Recognition of an N-acetyltransferase domain by a nanobody

The target, an N-acetyltransferase domain-containing protein from Mycobacteriales: MITILDGTDFRHRDFRELLRLAGDFDDDALDRVIATELPGMSVLGHRTDGTLTGAAAFEPDSGSLEYIAVASAAQGRGTGTALVRAVREQLPGRDVSARTDDDAVDFYRRLGFTVTAAPEDPRWPGRRRYHCVLPGTARL

The starting nanobody, numbered sequentially along its chain: QVQLVESGGALVQPGGSLRLSCAASGFTGDIYQARWYRQAPGKEREWVAGMWYRGGTTSYEDSVKGRFTISRDDARNTVYLQMNSLKPEDTAVYYCNVFVNGVYWGQGTQVTVSS

The predicted pose of the binder on its target:
Amino acid sequence: MITILDGTDFRHRDFRELLRLAGDFDDDALDRVIATELPGMSVLGHRTDGTLTGAAAFEPDSGSLEYIAVASAAQGRGTGTALVRAVREQLPGRDVSARTDDDAVDFYRRLGFTVTAAPEDPRWPGRRRYHCVLPGTARL
Amino acid sequence: QVQLVESGGALVQPGGSLRLSCAASGFTGDIYQARWYRQAPGKEREWVAGMWYRGGTTSYEDSVKGRFTISRDDARNTVYLQMNSLKPEDTAVYYCNVFVNGVYWGQGTQVTVSS
């Protein structure tokens, strides 16, 4: 089940661990993202029997999917696809975009995103980066 | 269906104050999050302030901290931006954005800070 998450959910350990996973954050970076980045974003959660199994954070202005993570026990069950579909539904007629690396780019390809090379991210030096775009007219 | 109407934009002198309003209508349920953005001529729209309705947490872009305050009136489904100590750099169209059963934008209200 897809739910909207807010500031009270961000205090919970299960959300913090998902966000940590999404960005490979240490504790200081995690606290900084919650305090300074998430207020400008909208956040969706996926719950199975009340347990938070995934989360996605997107910028409502740009359509940029900034963070997405799925709990290890829920991987391979379509949770990531459900989160992307839900983000798309919040942005009718808008492109959805993401930046990613070699580890996740095939997930976006399978969902029909157009993938192009992107500049290196200073937070992850030496990694190949990709810009992924799902046009506002594309179906998931 | 969902409508956001911004108002309160005006021409003011540097150091002046304005209060922007954003009246929300045409939806069912509660607002989860409200935000203000601004767009100066020739620039990309940027986030300015945000508020989570549950918990009441507010946050601000660094250049407006201490000068701008986001607030709300739940009875009127209205979001406010109080802008104090205005600078020429604050000149922009200001947009309201809410997250309810989707993400919605207003049409904007012009703020001009000029001597």

The site spans target strand residues I4, S42 and F58, helical stretches around F10, P39 and Q90, and the loop residues D6, M41, P60 and D61. The nanobody meets it with its CDR loops and part of its framework. All structures and changes in binding described here are predictions, not measurements.

The first mutant is N97A, in the binder's CDR3, where the asparagine only grazes target P60. Predicted affinity is far lower than for the starting design, and no reliable pose emerges. So faint a contact does not explain the loss; the asparagine may support the nanobody's own structure.

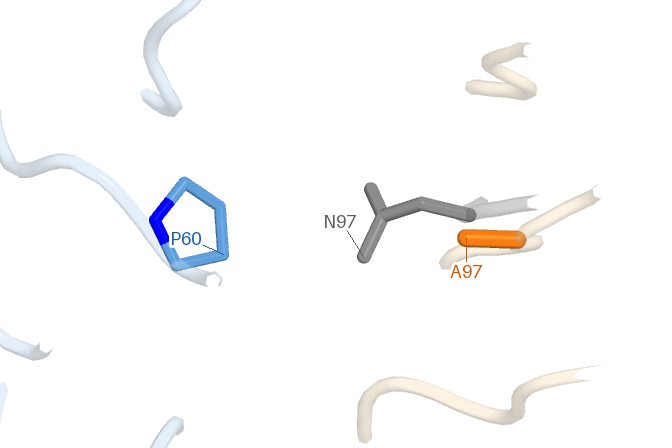
N97A beside target P60, with the old side chain gray, the new one orange and target residues blue. These views use one predicted model apiece and draw its polar contacts as dashes; the text goes by what most predictions agree on, which may be fewer bonds.

G55A adds a methyl group in CDR2, where the glycine brushes target T8. Predicted binding is essentially unchanged, and the starting design remains the running best. The alanine rests against target G7, apparently to little benefit.

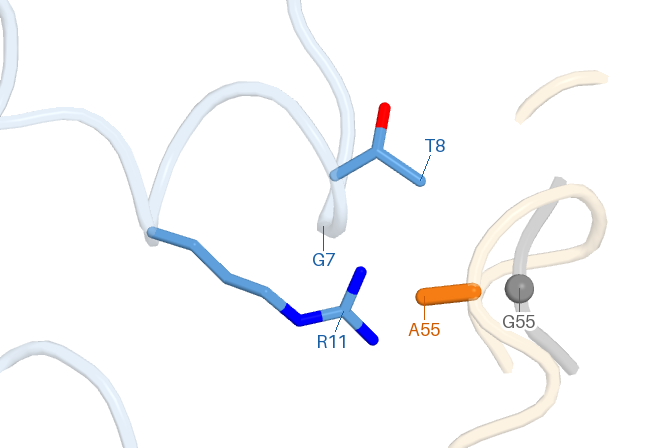
G55A with target G7, T8 and R11.

V103F enlarges a CDR3 valine that lies against target F58 and P60. The edit is expected to hurt badly, and the complex cannot be modelled with confidence. The ring is probably too bulky for the space the valine fills.

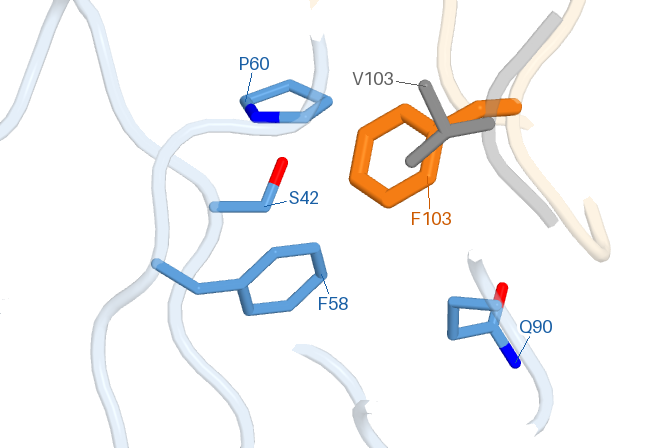
V103F with target S42, F58, P60 and Q90.

In CDR1, R35 hydrogen-bonds to the target's M41 backbone and S42, and lies against P60. R35V is predicted to weaken binding sharply. No dependable pose is found, plausibly because valine has neither the reach nor the donor groups for those bonds.

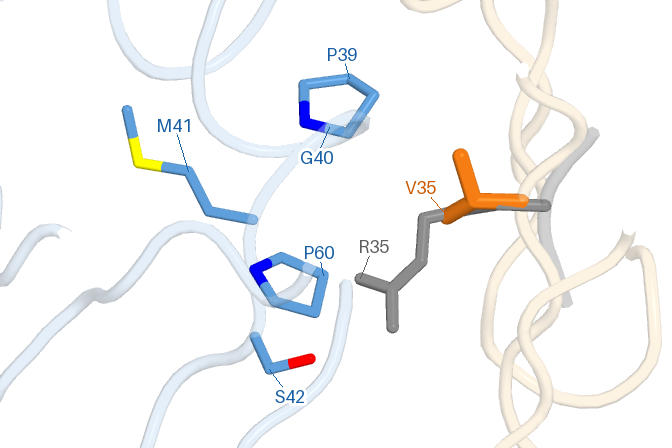
R35V overlaid on the earlier pose, with target P39 through S42 and P60.

F99H+V103Q makes two CDR3 positions more polar. F99 touches target I4, S42, L44 and Q90, while V103 covers F58 and P60. This mutant is expected to be a much weaker binder, and its placement is uncertain. Lost nonpolar packing could be responsible, but neither edit can be singled out.

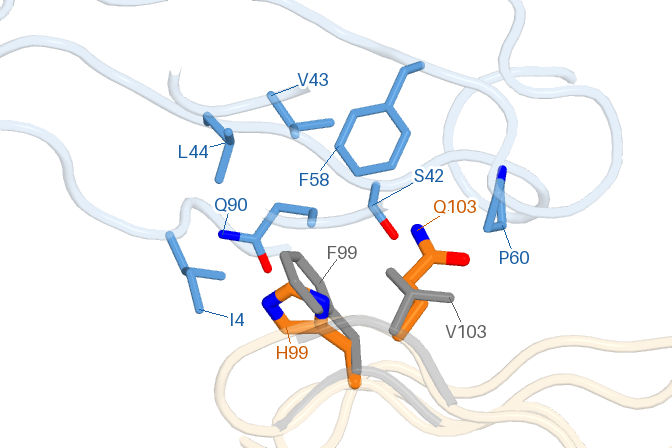
F99H+V103Q overlaid on the earlier pose, with target I4, S42, L44, F58, P60 and Q90.

S59I+N101L replaces a CDR2 serine resting on target P39 and a CDR3 asparagine skimming Q90. Predicted affinity is much lower, with no trustworthy pose. Isoleucine may crowd P39, or leucine may suit the loop poorly; the pair leaves this open.

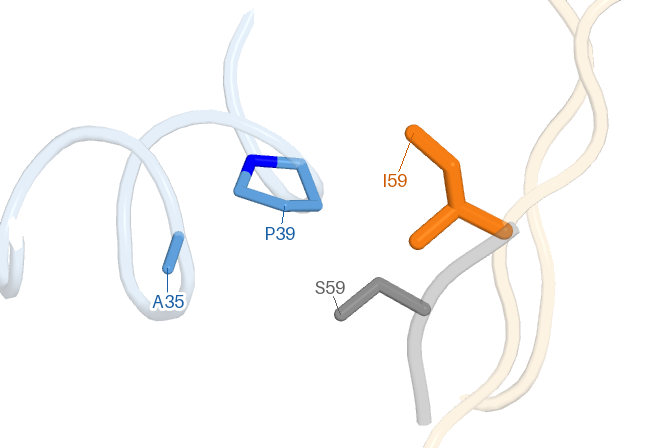
S59I with target A35 and P39.

Y32F+V100I alters two neighbors of target I4: Y32 in CDR1 leans on it, and V100 in CDR3 scarcely reaches it. Predicted binding holds steady, so the pair is not kept. Both contacts persist, though binder Q33 loses its hydrogen bond to target S42.

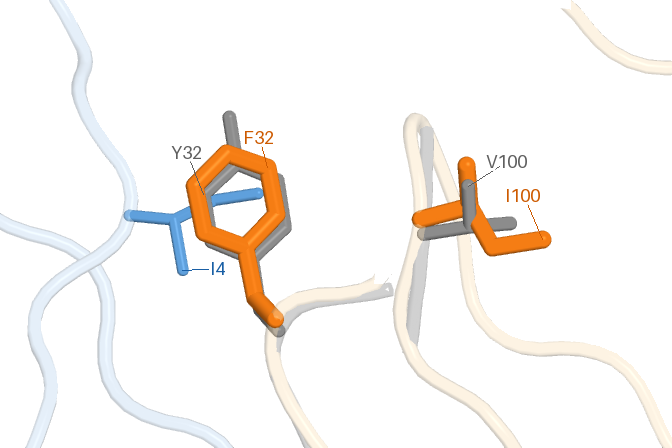
Y32F+V100I with target I4.

V100I alone lengthens that marginal neighbor of I4 by one carbon. It is expected to help, and becomes the running best. Isoleucine still hardly touches I4, so the contacts do not account for the gain. The comparison suggests that Y32F offset it in the previous mutant.

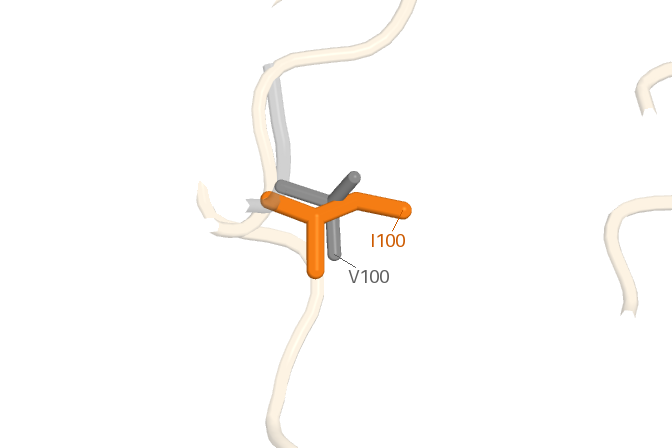
V100I, with no target residue close enough to be drawn.

Q33H+F99Y changes a CDR1 glutamine that hydrogen-bonds to the target backbone at P39 and M41, along with the phenylalanine against I4, S42, L44 and Q90. The pair is predicted to weaken binding greatly and yields no convincing pose. Histidine may miss the backbone bonds, or the added hydroxyl may not fit.

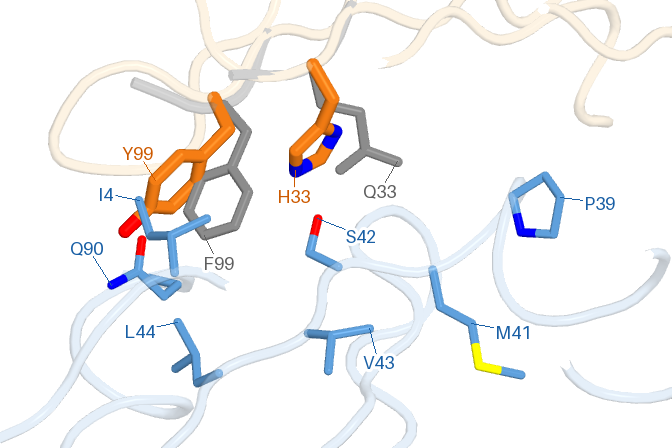
Q33H+F99Y overlaid on the earlier pose, with target I4, P39, M41, S42, L44 and Q90.

F99Q puts a flexible amide in place of the same ring, amid target I4, S42, L44 and Q90. Predicted affinity is higher, and the edit is carried forward. Glutamine keeps the I4 contact and hydrogen-bonds to S42 and Q90, while the backbone of binder N101 gains a bond to Q90. It seems to satisfy polar groups that phenylalanine merely covered.

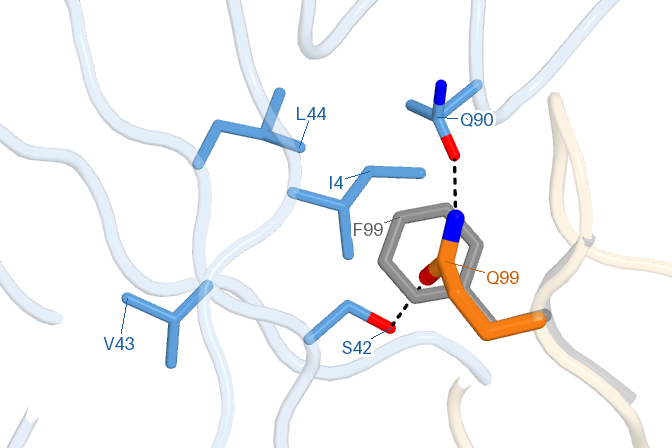
F99Q with target I4, S42, V43, L44 and Q90.

R35E reverses the charge of the arginine that engages target M41, S42 and P60. It is expected to hurt severely, and no credible pose results. Glutamate is shorter and cannot donate a hydrogen bond to a backbone carbonyl, which likely matters here.

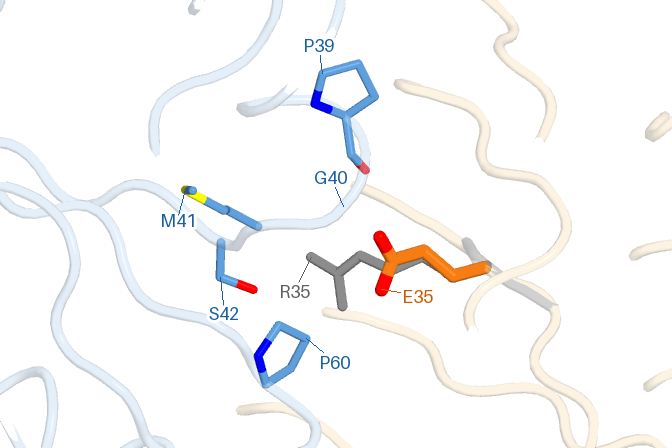
R35E overlaid on the earlier pose, with target P39 through S42 and P60.

Y32V+N101D shrinks the tyrosine on target I4 and puts a charge on the residue whose backbone bonds to Q90. The mutant is expected to be a stronger binder, and both edits join the running best. Both contacts survive, while binder Q33 loses its bond to the M41 backbone. The contacts offer no clear reason for the gain, and neither edit can take the credit alone.

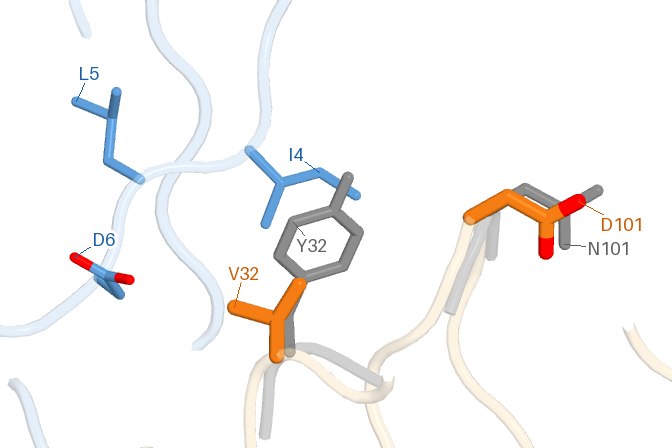
Y32V+N101D with target I4, L5 and D6.

G102R places a long, positive side chain in CDR3, where glycine just reaches target Q90. Predicted affinity stays about level, and the edit is left behind. Arginine does settle against Q90, but that contact appears to be worth little.

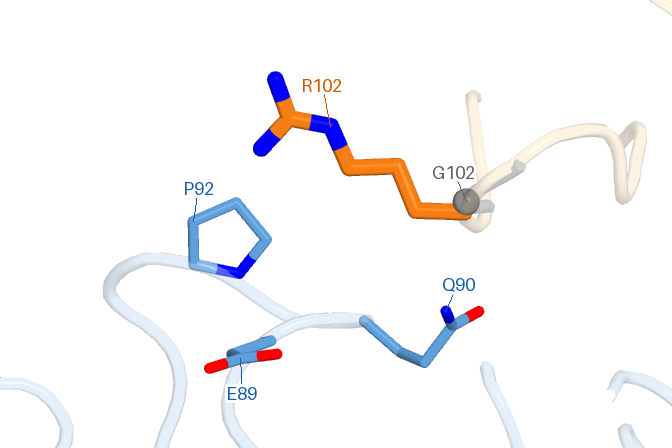
G102R with target E89, Q90 and P92.

R35T substitutes a small hydroxyl-bearing residue for the arginine bonded to target M41 and S42. Predicted affinity is far lower. Threonine only brushes P39 and makes neither bond, suggesting that polarity without length is insufficient.

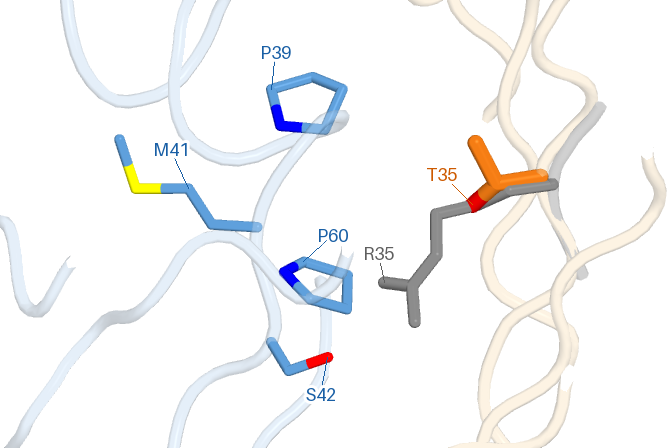
R35T with target P39, M41, S42 and P60.

G102S tries a small polar residue at the glycine bordering target Q90. No real change in binding is predicted, and glycine stays. Serine makes only glancing contact with E89 and Q90, and binder V103 slips off F58.

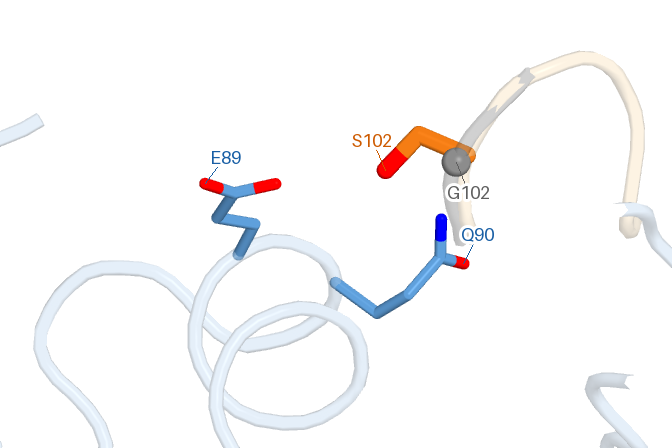
G102S with target E89 and Q90.

V103N swaps the valine on target F58 and P60 for an amide of similar size. It is predicted to weaken binding. Asparagine keeps P60 and hydrogen-bonds to S42, and binder W105 gains contact with P60, but the F58 packing and binder Q99's bond to Q90 disappear. The new bond probably does not repay those losses.

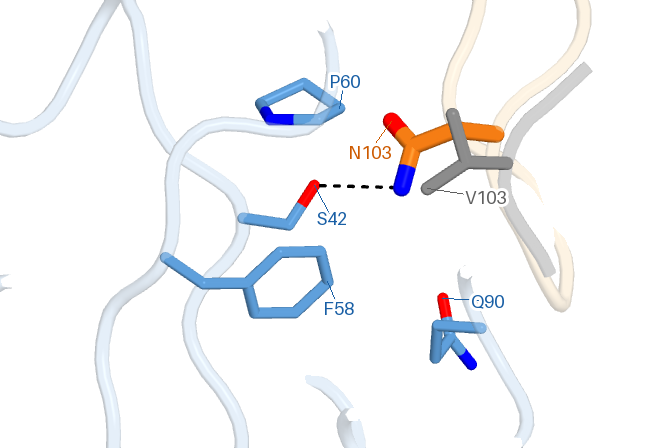
V103N with target S42, F58, P60 and Q90.

G102Y brings an aromatic ring to the glycine at the edge of target Q90. It is predicted to strengthen binding and becomes the running best. Tyrosine lies against both E89 and Q90, and its broad face may cover this helix better than arginine or serine does. Distant contacts shift too: binder Q33 regains the M41 backbone and R35 regains P60, while R54 gains a backbone bond to target G7 and loses its salt bridge to D9.

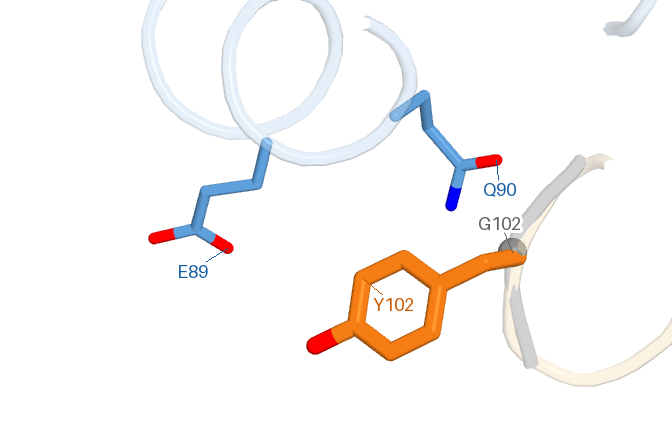
G102Y with target E89 and Q90.

R35N offers a short amide in place of the arginine spanning target M41, S42 and P60. The mutant is expected to be a far weaker binder. Asparagine barely reaches G40, and although binder Y37 picks up a bond to that residue's backbone, Q33 and W52 lose their hold on P39. As with the other replacements, arginine's combination of reach, charge and donor groups seems to be what is missing.

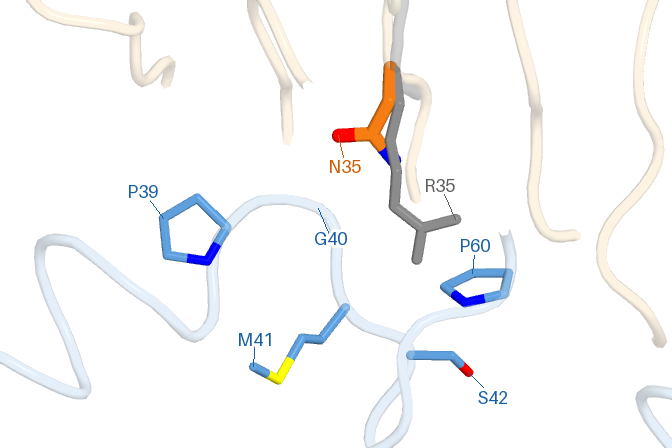
R35N with target P39 through S42 and P60.

The best design overall carries Y32V+F99Q+V100I+N101D+G102Y. Its predicted affinity is far higher than that of the starting nanobody, and its interface is modelled with confidence.

Its sequence: QVQLVESGGALVQPGGSLRLSCAASGFTGDIVQARWYRQAPGKEREWVAGMWYRGGTTSYEDSVKGRFTISRDDARNTVYLQMNSLKPEDTAVYYCNVQIDYVYWGQGTQVTVSS

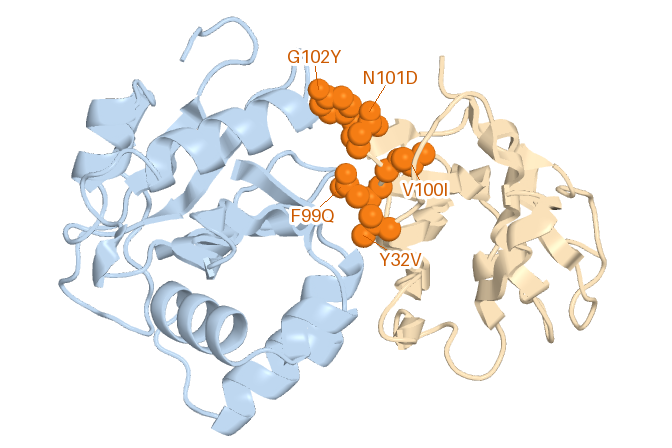
The final complex, with the target pale blue, the binder pale orange and the changed side chains as orange spheres.

The predictions favor a binder that reaches the target's M41 backbone and S42 with arginine at position 35, supported by Q33 on the P39 and M41 backbone. In CDR3 they favor glutamine at 99 to bridge target S42 and Q90, a compact nonpolar valine at 103 against F58 and P60, and tyrosine at 102 over E89 and Q90. N97 and I100 are preferred for reasons the contacts do not reveal, and V32 and D101 are supported only as a pair. Around this core, binder W47 and W52 cover target P39, and R45 and R54 form salt bridges with D61 and D6, though none of these was varied.

The predictions argue against shorter or acidic side chains at binder position 35, an aromatic ring or polar amide at 103, and alanine at 97. They also disfavor F99H+V103Q, S59I+N101L and Q33H+F99Y as combinations.